# A nanobody against a Streptomyces anti-sigma factor antagonist

The target is an anti-sigma factor antagonist from Streptomyces, with this sequence: MDGEMAVRQEHGALVVAATGPLDIDNVAPLGETLQKAAEDGVARVVVDLSAVTFADSSTVNVLIQAHDALGPALRLAAPSAVLARLFTLTGLDTVLPLYESVAEALDAEPPAPLGAEDGEREG

The binder is a nanobody, which starts as: QLQLVESGGGLVQAGGSLRLSCTASGSAFLMGWFRQGPGKEREFVAVILIQFGSPYYVDSVKGRFTISRDNAKNTLYLQMNSLKSEDTAVYYCAAVVIVGYKLYEYWGKGTRVTVSS

Backbone model:
Amino acid sequence: MDGEMAVRQEHGALVVAATGPLDIDNVAPLGETLQKAAEDGVARVVVDLSAVTFADSSTVNVLIQAHDALGPALRLAAPSAVLARLFTLTGLDTVLPLYESVAEALDAEPPAPLGAEDGEREG
Amino acid sequence: QLQLVESGGGLVQAGGSLRLSCTASGSAFLMGWFRQGPGKEREFVAVILIQFGSPYYVDSVKGRFTISRDNAKNTLYLQMNSLKSEDTAVYYCAAVVIVGYKLYEYWGKGTRVTVSS
Repeated sequence: MDGEMAVRQEHGALVVAATGPLDIDNVAPLGETLQKAAEDGVARVVVDLSAVTFADSSTVNVLIQAHDALGPALRLAAPSAVLARLFTLTGLDTVLPLYESVAEALDAEPPAPLGAEDGEREG
Repeated sequence: QLQLVESGGGLVQAGGSLRLSCTASGSAFLMGWFRQGPGKEREFVAVILIQFGSPYYVDSVKGRFTISRDNAKNTLYLQMNSLKSEDTAVYYCAAVVIVGYKLYEYWGKGTRVTVSS
């Protein structure tokens, strides 16, 4: 199952590529990777969904928790029609930047880092 | 085949409260509320993942609306407090069921909420 997720860095972004149907038996590495990225203050985290064929409630919960931790840093790329519909039904499409491709997600302007830099921002 | 029946809509003054109910004929992967205001596209309001009990809301209703479920009655609730005129809409109950690797969505017929000033 670890071979179904690949992690790389590209142009200062963390790219996490997942493969196959995602469920409670195999989603934990994705959650751990996204949580670690939040702890490290990574400004751009791209989840490549192009090889993801299905997501269950455990996977949606992982993405909701990652959004809570990463906020605008989290980007979802290349979802299938089934996943895109799931995101609409969960409201994730209204709060997470969704991109048609990893390339588009990487080219988007990075958000400012959260936390104690030159002051707090709202929003 | 899942059937959803909404109730509880009505006319209410701004600042008031209303509780919507949706009774489902069976179990679902998730259930939620969407709404459609006059001349607008249907929009997400709130969802609950049945397995986790985790609610999620559109930003404009956070702190004012609460989604909950009575598992014994297969009934979803939306408690709406501090209502505003922009909450005026037809509210639809929705459910998603998973069979194999396919998602099946079901919608109620809607219940109208009108918020007057």

The site is largely helical. One stretch of the target presents S57, S58, V60, N61 and I64, and another runs from V82 to V95, including R85, L86, L89 and T90. Beside them, target loops supply P21, F54 and D56.

Numbering runs sequentially along each chain, without an antibody scheme. Each step mutates the best design so far, the template, and is compared with it. Every structure, and every gain, loss or tie, is a computational estimate rather than a measurement.

## The binder's loops and neighboring framework

The first step is G100K, and binding is predicted to hold. The glycine, in the binder's CDR3 loop, only grazes target F54, and the lysine finds no lasting partner. The template keeps G100.

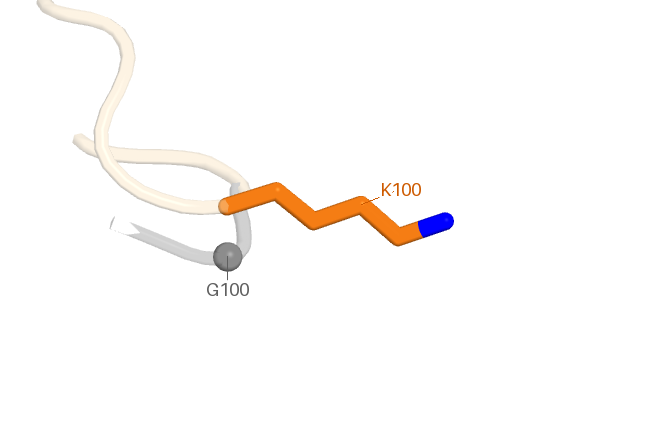
G100K, with the old residue in gray and the new in orange; target residues, blue in other close-ups, are too distant to be drawn. The close-ups each come from a single predicted structure, whose polar contacts are dashed; the text counts only contacts that most of the models share.

The F52L variant is expected to bind less tightly than the template. In CDR2, the binder's F52 lies against target S57, S58 and N61, whereas the leucine variant cannot be placed reliably. A flat ring may cover these small polar residues better than a branched chain does, and F52 stays.

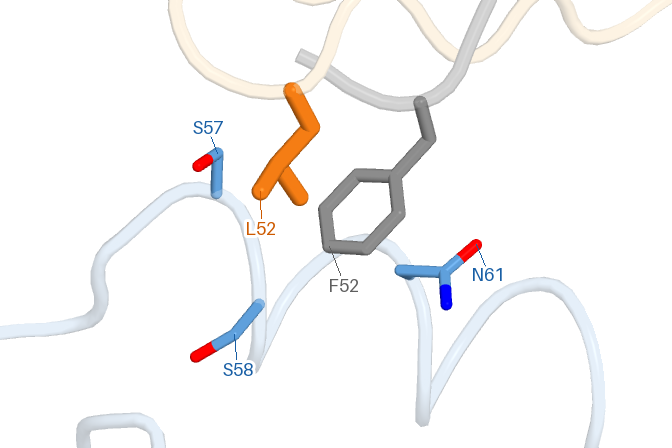
F52L beside target S57, S58 and N61.

With Q51G and S54T together, predicted binding stays put. Binder position 51 gives up a glancing contact with target S57, while position 54 goes from brushing target N61 to hydrogen bonding with it. The mutations could both be neutral or could cancel, and the pair is not kept.

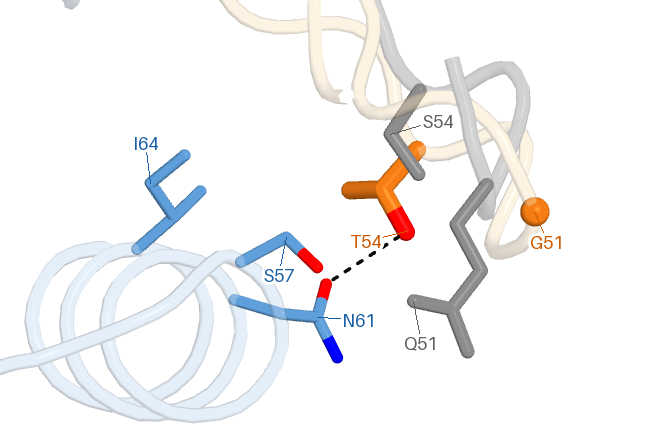
Q51G and S54T with target S57, N61 and I64.

Modeled next is V96L, which appears to leave binding unaffected. At the base of CDR3, either side chain rests on target L89, and the variant adds a contact between binder L30 and target T90. Valine seems to supply enough hydrophobic surface already, and it remains.

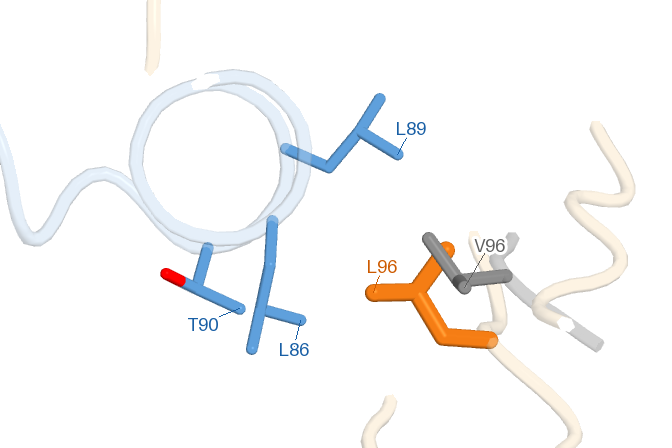
V96L with target L86, L89 and T90.

Basically, G100R moves predicted binding nowhere. The glycine's faint touch on target F54 goes, and arginine, like lysine, settles on nothing in its place. A long, positive side chain apparently has little to do here, so the template is unchanged.

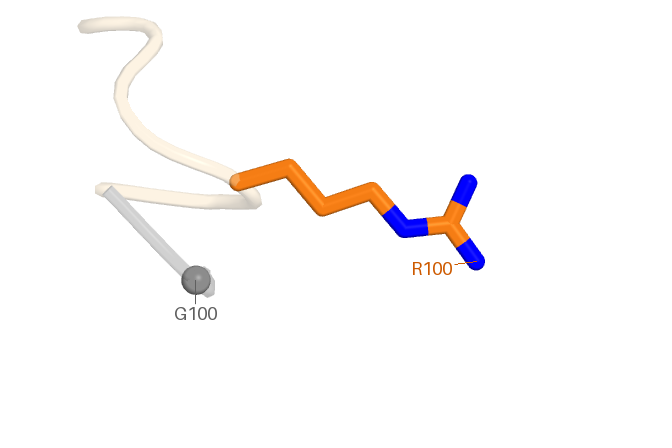
G100R, with no target residue near enough to be drawn.

For F52H, the prediction is that binding worsens. No trustworthy pose emerges to replace the phenylalanine's packing on target S57, S58 and N61. Histidine is flat too, but smaller and more polar, which suggests that a ring alone is not enough. F52 is retained.

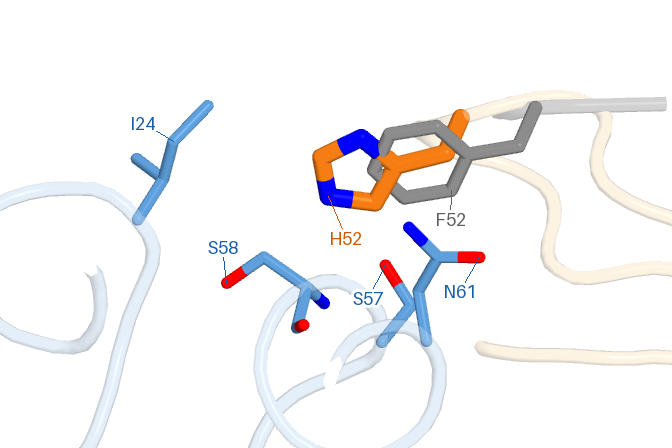
F52H with target I24, S57, S58 and N61.

The double variant V47Q and V96L is expected to bind about as well as the template. Binder V47 only skims target L89 and T90, whereas glutamine packs against T90, and position 96 stays on L89. Binder F29, L30 and L103 pick up target V60, T90 and L89, respectively, while binder F44 loses T90. The reshuffling brings no net benefit, and neither mutation is kept.

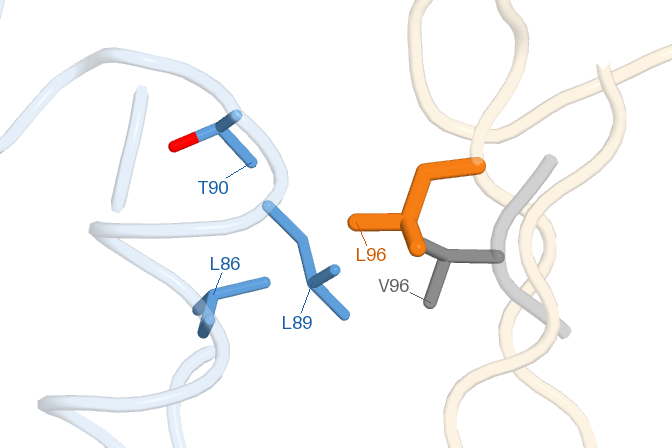
V96L, one of the two mutations, with target L86, L89 and T90.

## CDR2 and the helix around target N61

With S54T alone, predicted binding goes up. The binder's serine hardly reaches target N61, but threonine hydrogen bonds to it, perhaps because its extra methyl group helps orient the hydroxyl. The earlier tie now suggests that Q51G offsets this benefit. T54 enters the template.

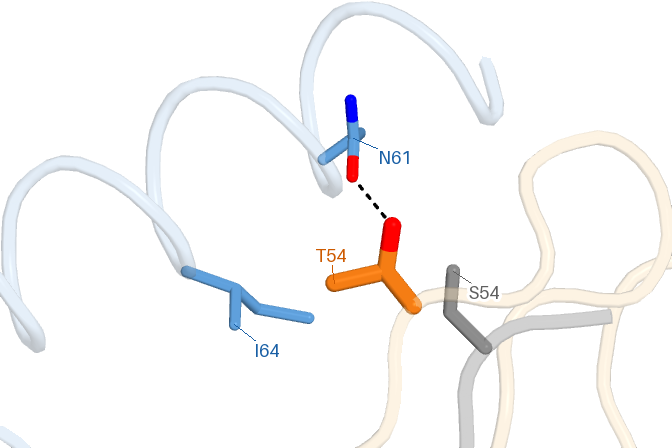
S54T beside target N61 and I64.

F52L is modeled again, now alongside T54, and it appears to impair binding. Phenylalanine still covers target S57, S58 and N61, and the leucine variant's placement is again uncertain. The nearby hydrogen bond does not seem to make the ring dispensable, so F52 stays.

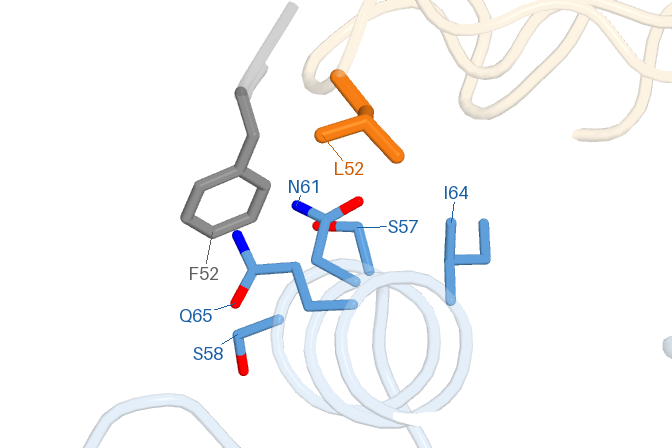
F52L with target S57, S58, N61, I64 and Q65.

F52N pushes predicted binding sharply downward and is set aside. An amide might look like a natural partner for target S57, S58 and N61, but the variant yields no dependable pose. My inference is that the phenylalanine's broad contact matters more to this patch than matching its polarity.

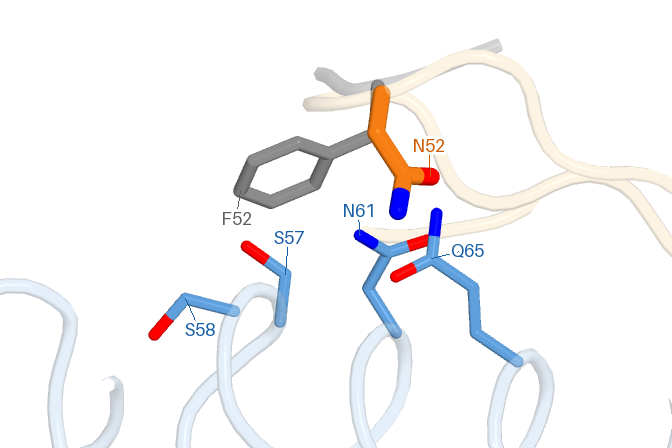
F52N laid onto the earlier design's pose, with target S57, S58, N61 and Q65.

The next mutation is T54L, and computed binding worsens. Leucine trades the hydrogen bond to target N61 for packing against target I64. Taken with serine's weaker showing, this suggests that the position needs a well-placed hydroxyl more than extra hydrophobic surface. The template keeps T54.

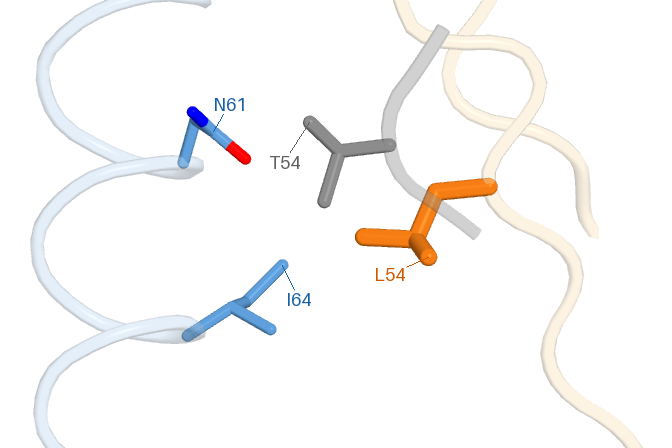
T54L beside target N61 and I64.

The F52R variant is predicted to bind far less tightly than the template and is dropped. With no reliable pose, I cannot say where the arginine goes. The phenylalanine's partners, target S57, S58 and N61, are all uncharged, so a flexible cation would plausibly lose water there without gaining a salt bridge.

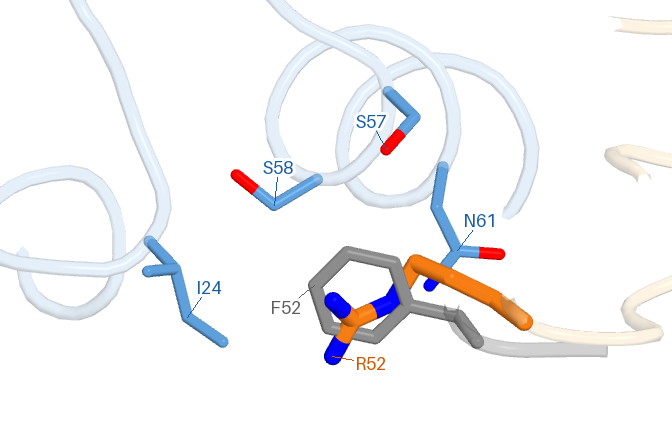
F52R with target I24, S57, S58 and N61.

What happens with P55T is that predicted binding rises by a large margin. Neither residue makes a lasting target contact. Elsewhere, binder F52 gains target I24 and binder L103 gains target F54, while binder Y56 loses target L92. Removing proline's backbone constraint may let CDR2 settle differently, though the contacts alone do not explain so large a gain. T55 joins the template.

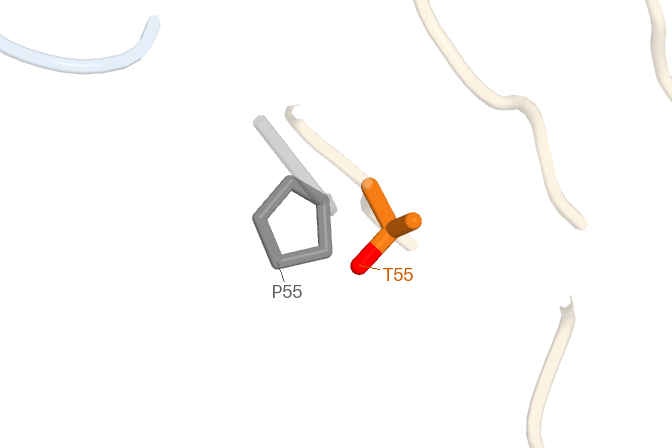
P55T, with no target residue close enough to show.

## Around the target's F54 loop and T90

When I98V is modeled, binding appears unaffected. The CDR3 isoleucine touches target F54 and D56. Valine, one carbon smaller, keeps only the first, and binder F29 also loses target D56. Packing against that aspartate seems to count for little, and the template retains I98.

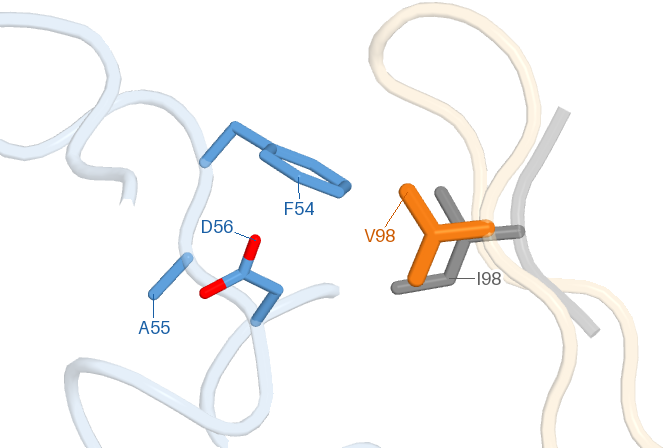
I98V with target F54, A55 and D56.

F29D pushes predicted binding upward and is carried forward. In this template the CDR1 phenylalanine leans on target D56, whereas the aspartate only brushes target S57. The contacts do not account for the gain. Possibly a hydrophobic ring is poorly suited to this polar edge, where aspartate can remain hydrated.

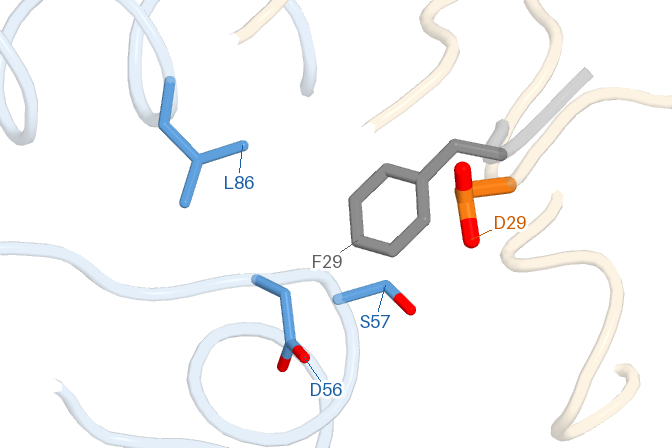
F29D with target D56, S57 and L86.

This step pairs L49F with Y101Q, and predicted binding worsens greatly. Binder L49 sits on target V60 and N61; phenylalanine spreads over target S57, V60, I64 and T90, and binder V47 loses T90. In CDR3, glutamine keeps the tyrosine's contact with target F54 but not with P21. Crowding at 49, the lost ring at 101, or both could be responsible, and neither mutation is kept.

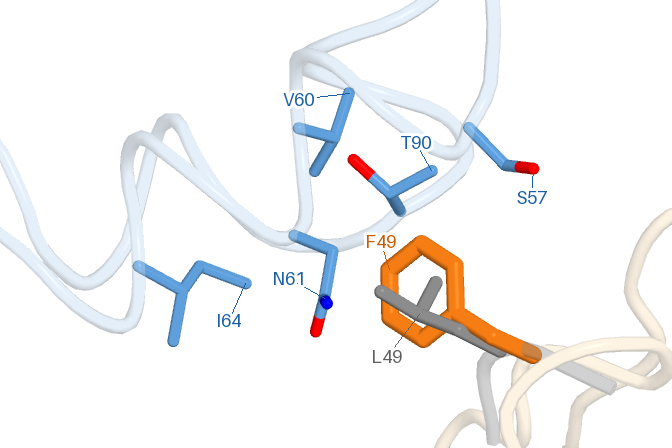
L49F with target S57, V60, N61, I64 and T90.

The variant carrying L30A and G100D is expected to bind more tightly than the template. Binder L30 rests on target T90, which alanine scarcely reaches, and position 100 has no stable partner before or after. Binder F44 gains target T94, while binder L103 loses target F54. Reduced bulk or added negative charge might help, but the two cannot be separated here. Both mutations enter the template.

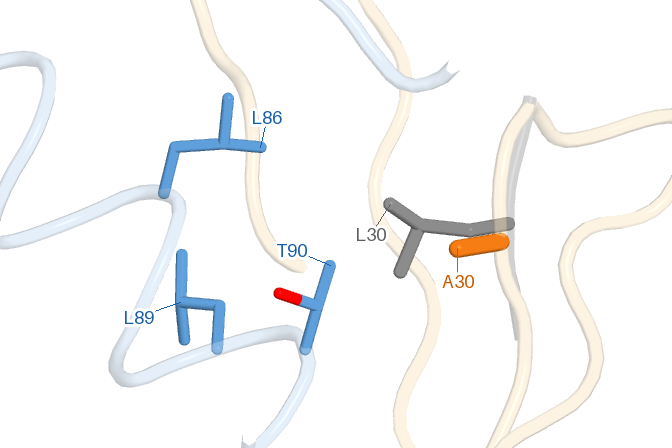
L30A with target L86, L89 and T90.

With L49Y and Y56L, predicted binding goes far down. Tyrosine at 49 exchanges the leucine's seat on target V60 and N61 for target S57, V60, I64 and T90, and binder F52 loses S57. Leucine at 56 keeps target I64, G91 and V95 but gives up V60 and T90, including the tyrosine's hydrogen bond to the T90 backbone. Either the added bulk or the lost bond could be costly, and the template stands.

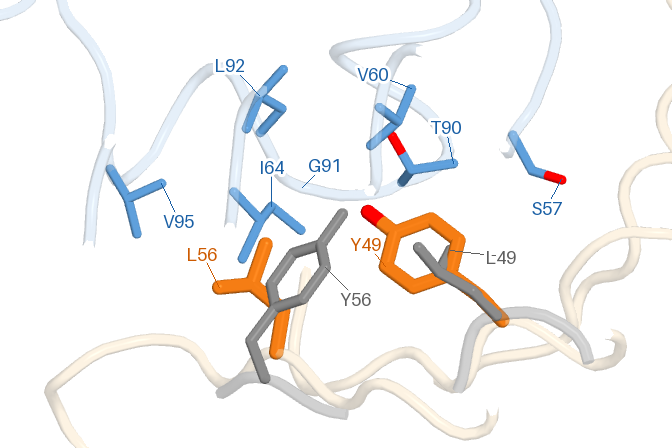
L49Y and Y56L with target S57, V60, I64, T90, G91, L92 and V95.

Modeled here is Y101R, and it appears to leave binding as it is. Arginine lies against target P21 and F54 just as tyrosine does, its long chain and flat end presumably standing in for the ring. With nothing gained, Y101 stays.

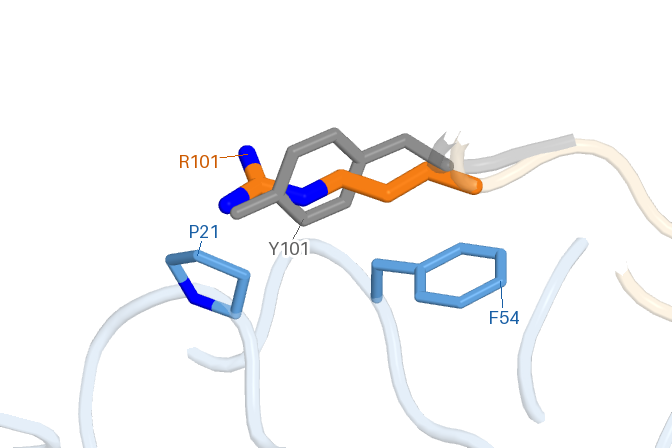
Y101R beside target P21 and F54.

## The interface as a whole

The best design carries F29D, L30A, S54T, P55T and G100D, and is predicted to bind far better than the start, with a confidently modeled interface. Its sequence is: QLQLVESGGGLVQAGGSLRLSCTASGSADAMGWFRQGPGKEREFVAVILIQFGTTYYVDSVKGRFTISRDNAKNTLYLQMNSLKSEDTAVYYCAAVVIVDYKLYEYWGKGTRVTVSS

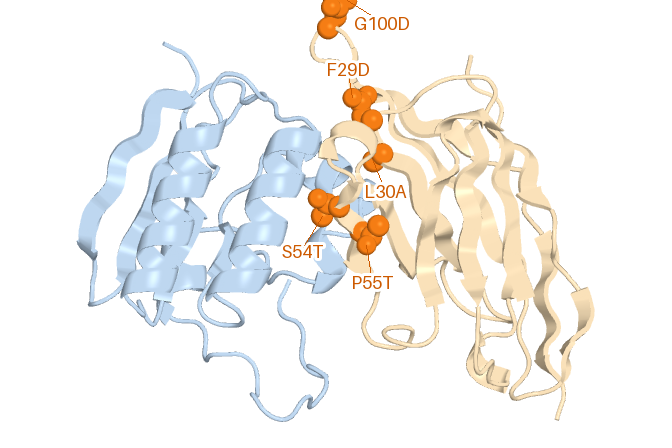
The final complex, with the target in pale blue, the binder in pale orange and side chains that differ from the start as orange spheres.

The predictions favor a binder anchored around CDR2. They prefer phenylalanine at binder position 52, covering target I24, S57, S58 and N61, and threonine at 54, hydrogen bonded to target N61. At binder position 55 they strongly prefer threonine to proline, apparently for an indirect reason. They also favor keeping binder L49 on target V60 and N61, and binder Y56 bonded to the backbone of target T90, although the evidence for both comes from paired mutations.

Around that core, binder F34, V96 and L103 give target L89 a hydrophobic surround, binder F44 and V47 meet target T90, and binder E105 forms a salt bridge with target R85. Most of these go untested. Over the target's loops, the predictions accept isoleucine or valine at binder position 98 and tyrosine or arginine at 101. At the binder's periphery they favor aspartate at 29, and alanine at 30 together with aspartate at 100, where a positive charge adds nothing.

What the predictions argue against is leucine, histidine and especially asparagine or arginine at binder position 52, leucine in place of the hydrogen-bonding threonine at 54, and an aromatic ring at 49 combined with the loss of either binder Y56 or Y101.